# Minibinder mutations against a membrane-anchored ubiquitin-fold protein

Target, a membrane-anchored ubiquitin-fold protein from flowering plants (Mesangiospermae): MALQDCIELKFRLADGTDIGPSKYSPATTVATLKEKIIAEWPKDKENGPKTVHDVKLINAGKILENNMTLVESRLPVGELPGGVITMHVVLRPPMPDKNNDKLRKDSTKKTGCSCSIL

Starting binder, a helical design of 67 residues: SDDEKDELLDYFLIYLMQAPKEKFKEIIEEIRKSLGISKKELKKKFSKRLEKYPEEKRRMILDILSQ

In silico complex, binder last:
């Protein structure tokens, strides 16, 4: 009865290793899960995530949002009672080089704004 | 919804790029199952998106999806 309020999750990293499994309350937020992933990141791996922004969690064809709870995320909890749900951990990459030139607004601001003074 | 699946495809490719090449076949199968689509369908969805990634990884992924 008491264990029906817990969801057992493991987090699958890209190299095929897992963090967990561990049990979580259905009221646990996705942001809290990401904090656990950061705290429990294997020490023998480099380039681990440092903030919640560095982590995306994917399960059952859904991208999980930080402010959602596990119950709100509609995980497949009831399909296999006592089963472990696997979430895929996607680390935020560095800014992709393609299309970054769209963010060149800094250069145009200087030209458009300062002409009136001098 | 199709918009959520499009965003998922982008994140799954990022995941693949973070994985060792030896894991690509296993990961592609997990992606296919998560999306509930065939290998052929996944190949169609990935082909355009793969153009922005290194050709060697693109070729490996497309070859796996062609088997």
């Amino acid at each position: 009865m008491a264990l029906q309020d817990c969801i057992e999750l493991k987090f699958r990293l890209a190299d095929g290793t897992d963090i967990g499994p561990s049990k979580y309350s259905p009221a646990t937020t996705v942001a809290t899960l990401k904090e656990k992933i950061i705290a429990e990141w294997p020490k023998d791996k480099e380039n681990g995530p440092k903030t919640v922004h560095d982590v995306k969690l994917i399960n059952a064809g859904k991208i999980l949002e930080n402010n959602m709870t596990l119950v709100e995320s509609r995980l497949p909890v009831g399909e296999l009672p006592g089963g472990v749900i696997t979430m895929h951990v996607v680390l935020r990459p560095p800014m992709p080089d393609k299309n970054n030139d769209k963010l060149r607004k800094d250069s145009t601001k200087k030209t458009g704004c300062s002409c009136s003074i001098l | 919804s199709d918009d959520e699946k499009d965003e998922l495809l982008d994140y799954f490719l990022i995941y693949l790029m973070q994985a060792p090449k030896e894991k690509f076949k296993e990961i592609i199968e997990e992606i296919r199952k998560s999306l509930g689509i065939s290998k052929k369908e996944l190949k169609k969805k990935f082909s355009k998106r793969l153009e922005k990634y290194p050709e060697e990884k693109r070729r490996m992924i497309l070859d796996i999806l062609s088997q």

The site on the target comprised strand residues R12, L13, G16, K56, I58 and H88 to L91, together with loop residues A14, D15, N59 to I63 and P93. The binder faced it mainly with helix 1, plus the following loop and helix 2.

All structures and binding changes described here were computed, and none was confirmed by measurement. Each mutant was built from the best design so far, called the reference, and compared with it.

## 1. E7->F, I14->T, Y15->F

Introduced into the binder, E7->F, I14->T and Y15->F severely compromised the predicted affinity. In the reference, these helix 1 positions had all met the target: E7 lay against target I63, and I14 against target V90 and P93. Binder Y15 had hydrogen-bonded to the backbone of target R12 and L13 while packing among L13, A14 and H88 to V90.

Phenylalanine lacks the hydroxyl for such bonds, and threonine offers less nonpolar surface than isoleucine. Either may have mattered, but the mutant could not be placed reliably and no mutation was isolated.

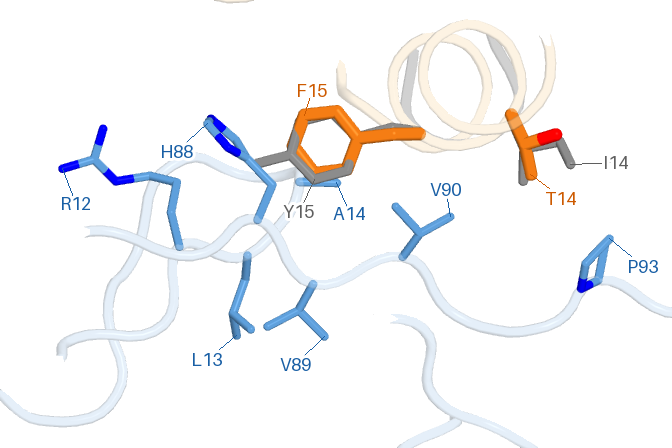
Y15->F and I14->T laid onto the reference pose, with old side chains gray, new ones orange, and target R12 to A14, H88 to V90 and P93 blue. Here and below, any dashes link polar atoms that lie close in one sampled model; a bond that most other predictions lack is treated as absent in the text.

## 2. E51->L

The binder with E51->L was expected to bind about as avidly as the reference. Neither side chain at this helix 3 position made lasting contact with the target, which probably explains the indifference.

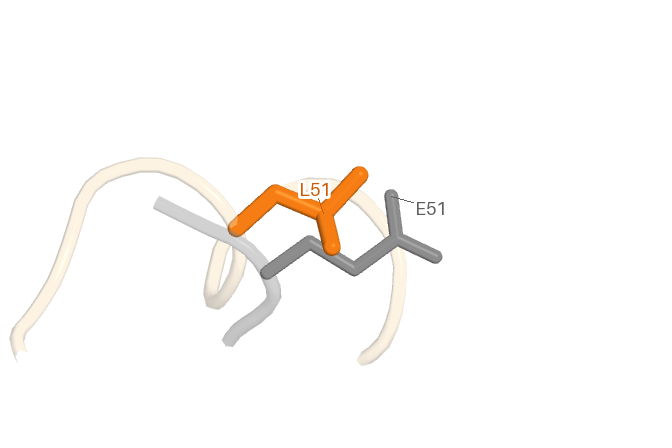
E51->L, with no target residue near enough to draw.

## 3. L8->A

For the L8->A mutant, predicted affinity rose. The helix 1 leucine had packed against target I58, G61 and I63, which alanine only grazed. Meanwhile, binder F12 reached target H88, and binder S34 formed hydrogen bonds to the backbone of target A60 and G61. The smaller side chain may have let the helices settle against this loop. The mutant became the reference.

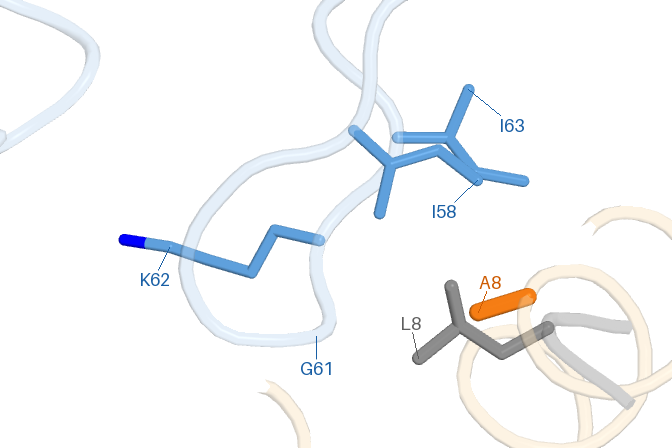
L8->A beside target I58, G61, K62 and I63.

## 4. A19->V, E30->D, L35->F

Modelled binding after A19->V, E30->D and L35->F was much weaker. Binder A19, in the loop, had rested on target A14. In helix 2, E30 had formed a salt bridge with target R12 and a hydrogen bond with target H88, while L35 brushed target G61.

Aspartate keeps the charge with less reach, and the other mutations add bulk near the target. With no dependable pose for the mutant, these explanations remained guesses.

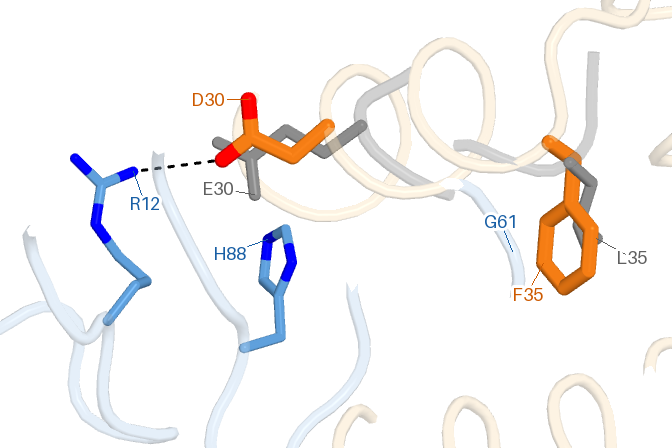
E30->D and L35->F with target R12, G61 and H88.

## 5. E51->L

Introduced into the binder now carrying A8, E51->L again conserved the predicted affinity. The position still had no stable contact with the target, and the reference was unchanged.

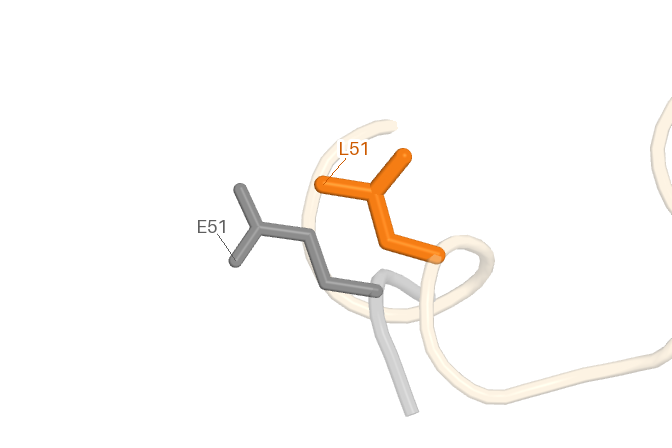
E51->L, too far from the target for any of its residues to appear.

## 6. F12->V, E26->Y, E30->I

The binder with F12->V, E26->Y and E30->I was predicted to bind far less avidly than the reference. Binder F12 had covered target I58 and H88, and both helix 2 glutamates had paired with target R12. Removing these charges, the E30 hydrogen bond and an aromatic ring together plausibly undermined the interface. The mutant's placement was uncertain, and the individual costs could not be separated.

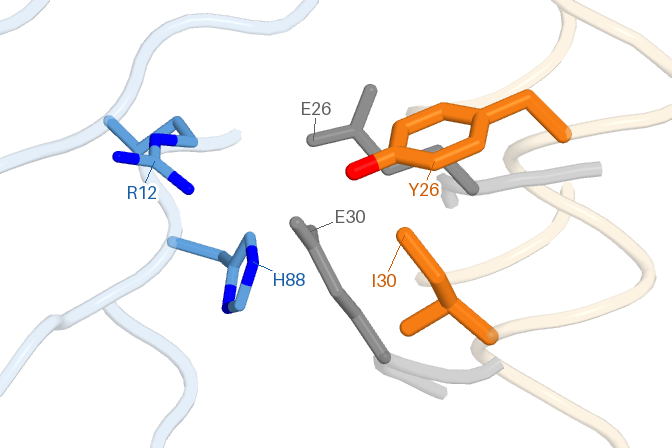
E30->I and E26->Y near target R12 and H88.

## 7. K23->R

For the K23->R mutant, computed affinity rose. The lysine in helix 2 had only skimmed target D15 and G16. Arginine packed against both and hydrogen-bonded to the backbone of target A14. Its broad guanidinium group suits backbone carbonyls, and the new contacts apparently outweighed the nearby positive charge of target R12. R23 was carried forward.

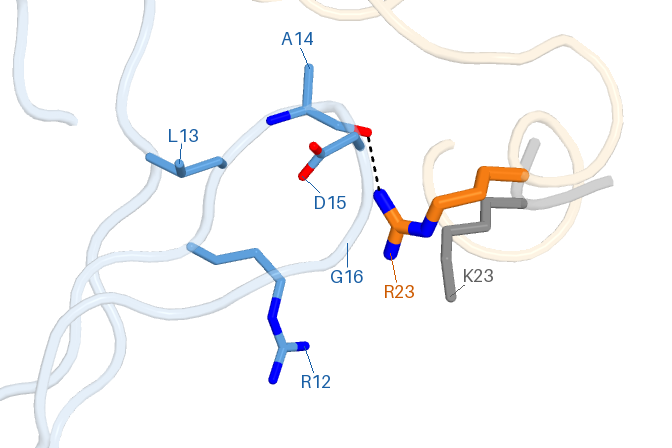
K23->R beside target R12 to G16.

## 8. K5->Y, Y15->W, S34->E

Predicted binding after K5->Y, Y15->W and S34->E was weaker. Binder W15 kept much of the tyrosine's packing, but traded its hydrogen bonds to the backbone of target R12 and L13 for one to target V89. Binder Y5 packed on target G61, which lysine had hardly reached. Binder E34 still bonded to the backbone of target A60 and G61 and packed on A60, though the main-chain link to G61 disappeared. Altered bonding at position 15 was a plausible cause, but was not isolated.

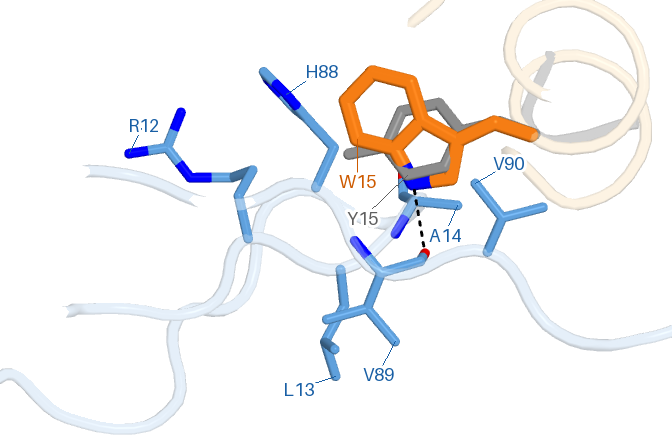
Y15->W among target R12 to A14 and H88 to V90.

## 9. E4->D, Y15->L, E30->Q

Introduced together, E4->D, Y15->L and E30->Q compromised the modelled affinity. Binder L15 still packed on target A14, H88 and V90, but lost the tyrosine's backbone hydrogen bonds. Binder Q30 merely lay against target H88, without the glutamate's hydrogen bond or its salt bridge to target R12. Binder D4 lost a marginal contact with target G61.

Binder F12 also left target H88, and binder S34 lost its main-chain bond to target G61. The missing polar contacts at positions 15 and 30 seemed the likeliest causes.

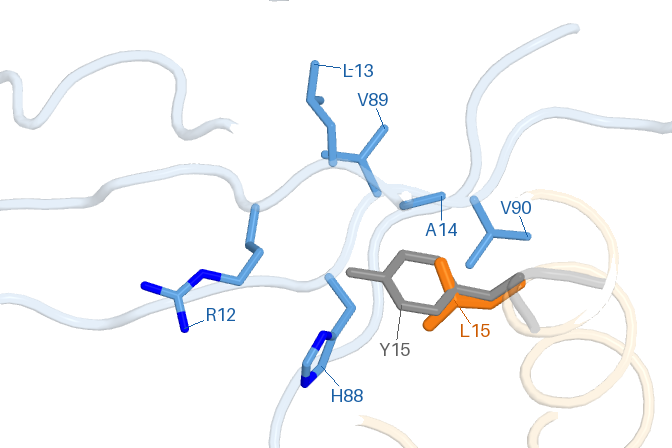
Y15->L with target R12 to A14 and H88 to V90.

## 10. E30->M

The binder with E30->M was expected to bind less avidly than the reference. Methionine packed on target H88 but could replace neither the hydrogen bond to it nor the salt bridge to target R12. Binder Y15 and E26 took up bonds to H88 and R12 respectively, while F12 and S34 lost contacts. This single mutation suggested that nonpolar packing was a poor substitute for the carboxylate.

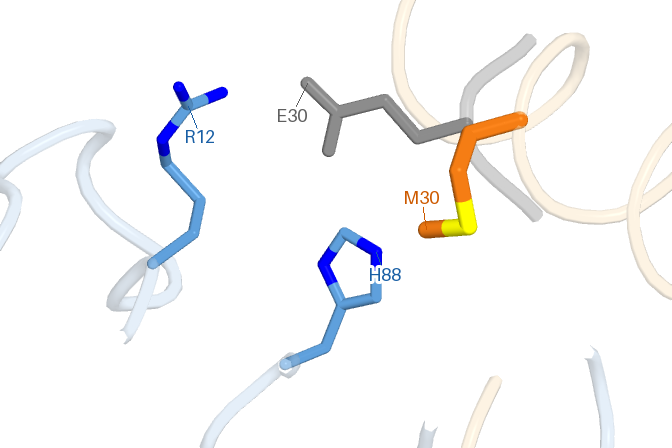
E30->M facing target R12 and H88.

## 11. Y11->E, E51->L

For the mutant with Y11->E and E51->L, predicted affinity rose. Binder Y11 in helix 1 had packed on target K56, I63 and V90. Glutamate kept the K56 and I63 contacts and added a salt bridge to K56, although binder E7 slipped off target I63. L51 stayed clear of the target and had been neutral alone, so the new charge pair was the probable source of the gain. Both mutations entered the reference.

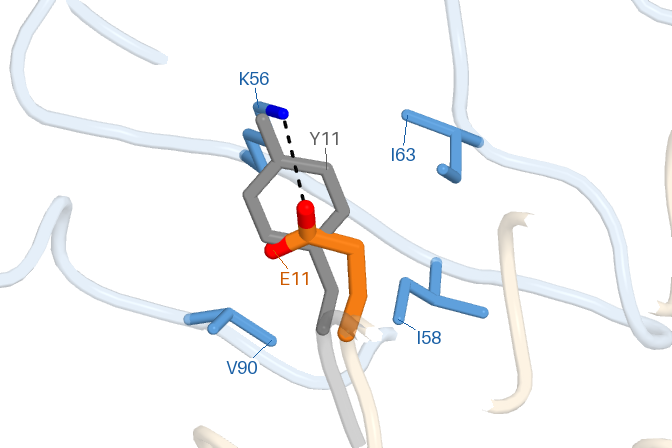
Y11->E with target K56, I58, I63 and V90.

## 12. K48->M

Computed binding after K48->M was about the same. Neither lysine nor methionine at this helix 3 position engaged the target consistently, and the mutation was not kept.

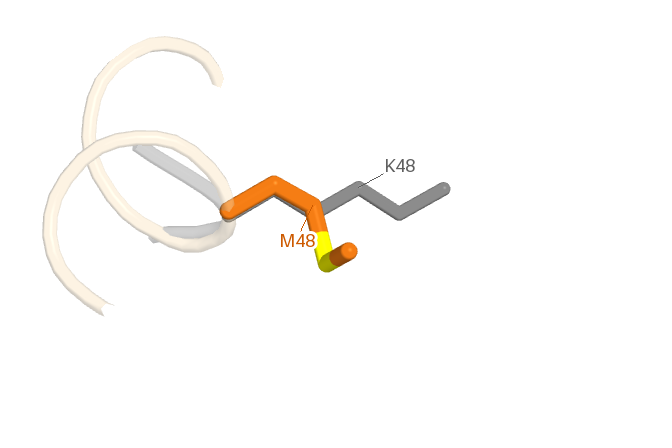
K48->M, with no target residue in drawing range.

## 13. S34->D, K44->R, K48->M

Introduced into the binder, S34->D, K44->R and K48->M improved the predicted affinity. In helix 2, D34 still hydrogen-bonded to the backbone of target A60 and G61. It lacked the serine's main-chain link to G61 but added packing on target N59 and A60. Binder E4 also reached target K62, and binder E11 reached target I58.

A short carboxylate is well suited to accepting bonds from a loop's backbone amides. R44 and M48 in helix 3 made no lasting target contact, so D34 was the likeliest contributor, though it was not tested alone. All three were carried forward.

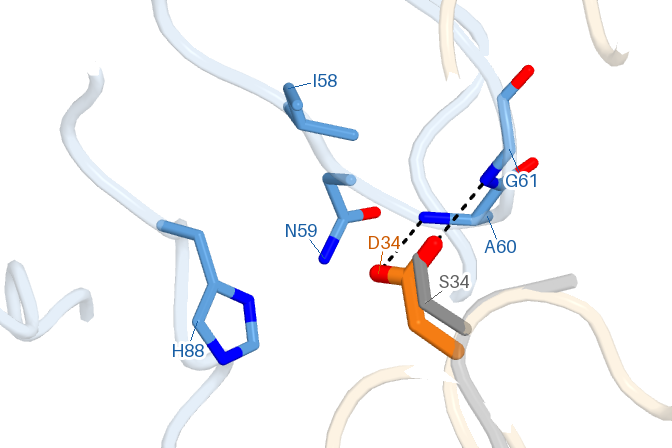
S34->D beside target I58 to G61 and H88.

## 14. E11->D, F12->Y, I37->V

The binder with E11->D, F12->Y and I37->V was predicted to bind about as avidly as the reference. The shorter D11 kept the salt bridge to target K56 but lost packing on target I58 and I63. Binder Y12 stayed on target I58, left H88 and hydrogen-bonded to the G61 backbone. Loop position 37 remained out of contact.

Binder A8 gained packing on target I63, while binder D34 lost its loop hydrogen bonds and its contact with target N59. Gains and losses may have cancelled, and the reference stood.

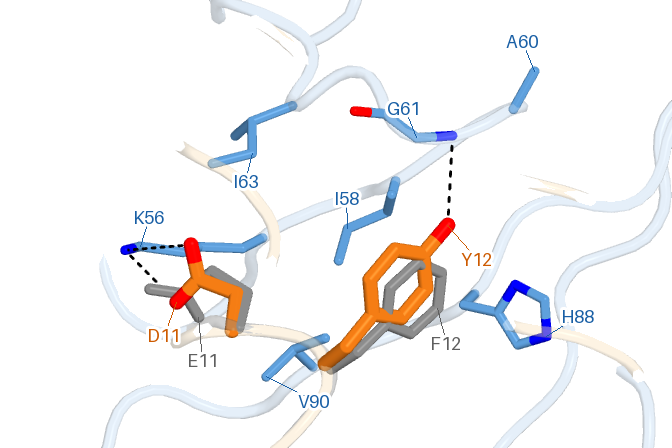
E11->D and F12->Y with target K56, I58, A60, G61, I63, H88 and V90.

## 15. I14->R

For the I14->R mutant, modelled affinity fell. Both side chains packed on target V90 and P93, so the contacts alone did not explain the drop. A compact hydrocarbon probably suited this nonpolar patch better than a flexible, charged side chain.

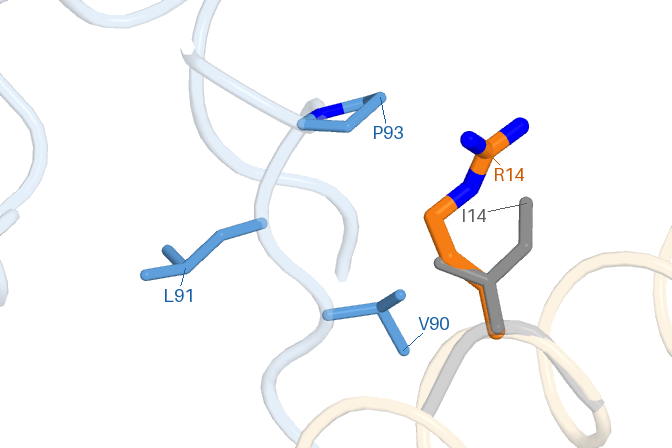
I14->R against target V90, L91 and P93.

## 16. E30->M

Predicted binding after E30->M was much weaker in this later reference. Methionine again only packed on target H88, giving up the hydrogen bond and the salt bridge to target R12, and binder D34 lost touch with target N59. No substitute bonds appeared this time, which may explain the larger penalty.

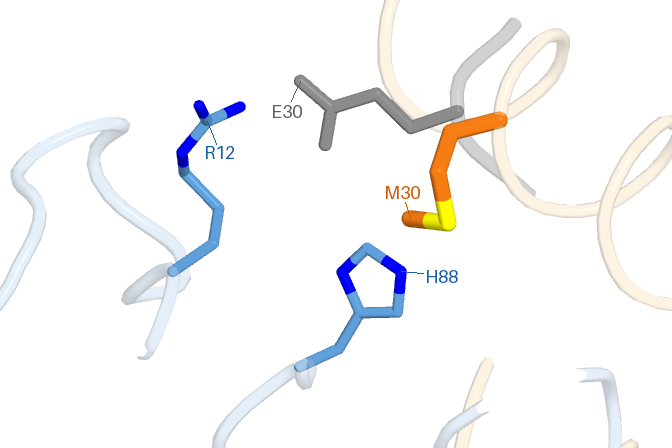
E30->M next to target R12 and H88.

## 17. F12->Y

Introduced alone, F12->Y roughly conserved the computed affinity. The ring stayed on target I58 but exchanged packing on H88 for packing and a backbone hydrogen bond at G61. Binder D34 gained a bond to target H88 while losing contacts with N59 and A60, and binder E4 left target K62. The added hydroxyl seemed to rearrange the interface without net benefit, and F12 was retained.

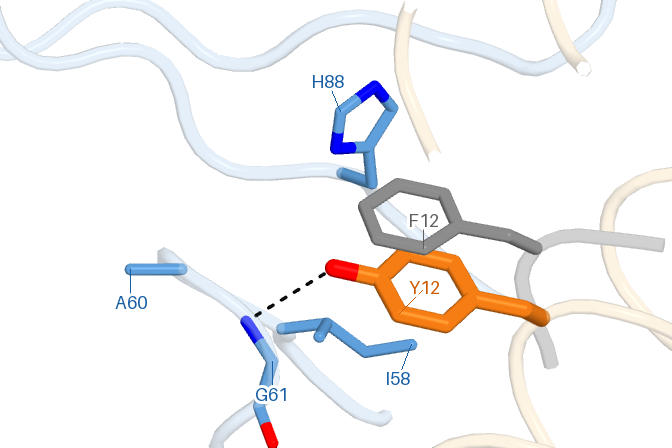
F12->Y among target I58, A60, G61 and H88.

## 18. I14->R, K45->F

The binder with I14->R and K45->F was expected to bind less avidly than the reference. R14 again occupied the isoleucine's place on target V90 and P93, and binder L35 gained packing on target G61. Position 45 in helix 3 had no regular target contact before or after. The earlier single mutant pointed to R14 as the likely cause.

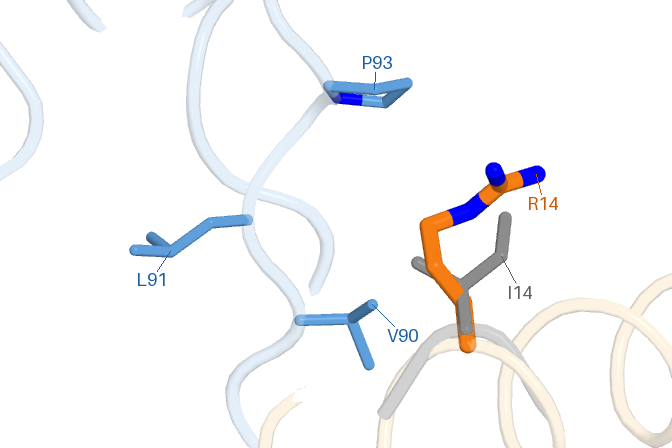
I14->R beside target V90, L91 and P93.

## Final design and the target's preferences

The best design was mutant 13, which carried L8->A, Y11->E, K23->R, S34->D, K44->R, K48->M and E51->L. It was predicted to bind far better than the starting binder, with a confidently modelled interface.

Final binder: SDDEKDEALDEFLIYLMQAPKERFKEIIEEIRKDLGISKKELKRKFSMRLLKYPEEKRRMILDILSQ

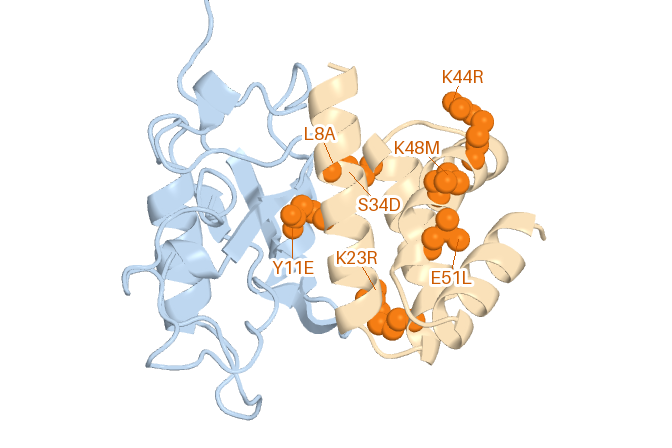
The final complex, with the target pale blue, the binder pale orange and side chains that differ from the start as orange spheres.

On binder helix 1, the predictions favored a small residue at position 8 beside target G61, and an acid at 11 opposite target K56. Either phenylalanine or tyrosine served at 12, over target I58, and isoleucine suited 14, on target V90 and P93. Tyrosine at 15 combined packing with backbone hydrogen bonds. Every mutant replacing it fared worse, though always with other mutations present. Binder Q18, A19 and P20 also met the target, at L91, A14 and D15 respectively, but were never varied alone.

On helix 2, the predictions favored arginine at 23 against target A14 to G16, glutamate at 30 between target R12 and H88, and probably aspartate at 34 against target N59 to G61. They argued against losing the carboxylate at 30, placing arginine at 14 or keeping a bulky leucine at 8. The helix 3 positions tried lay away from the interface, and those changed alone made little difference.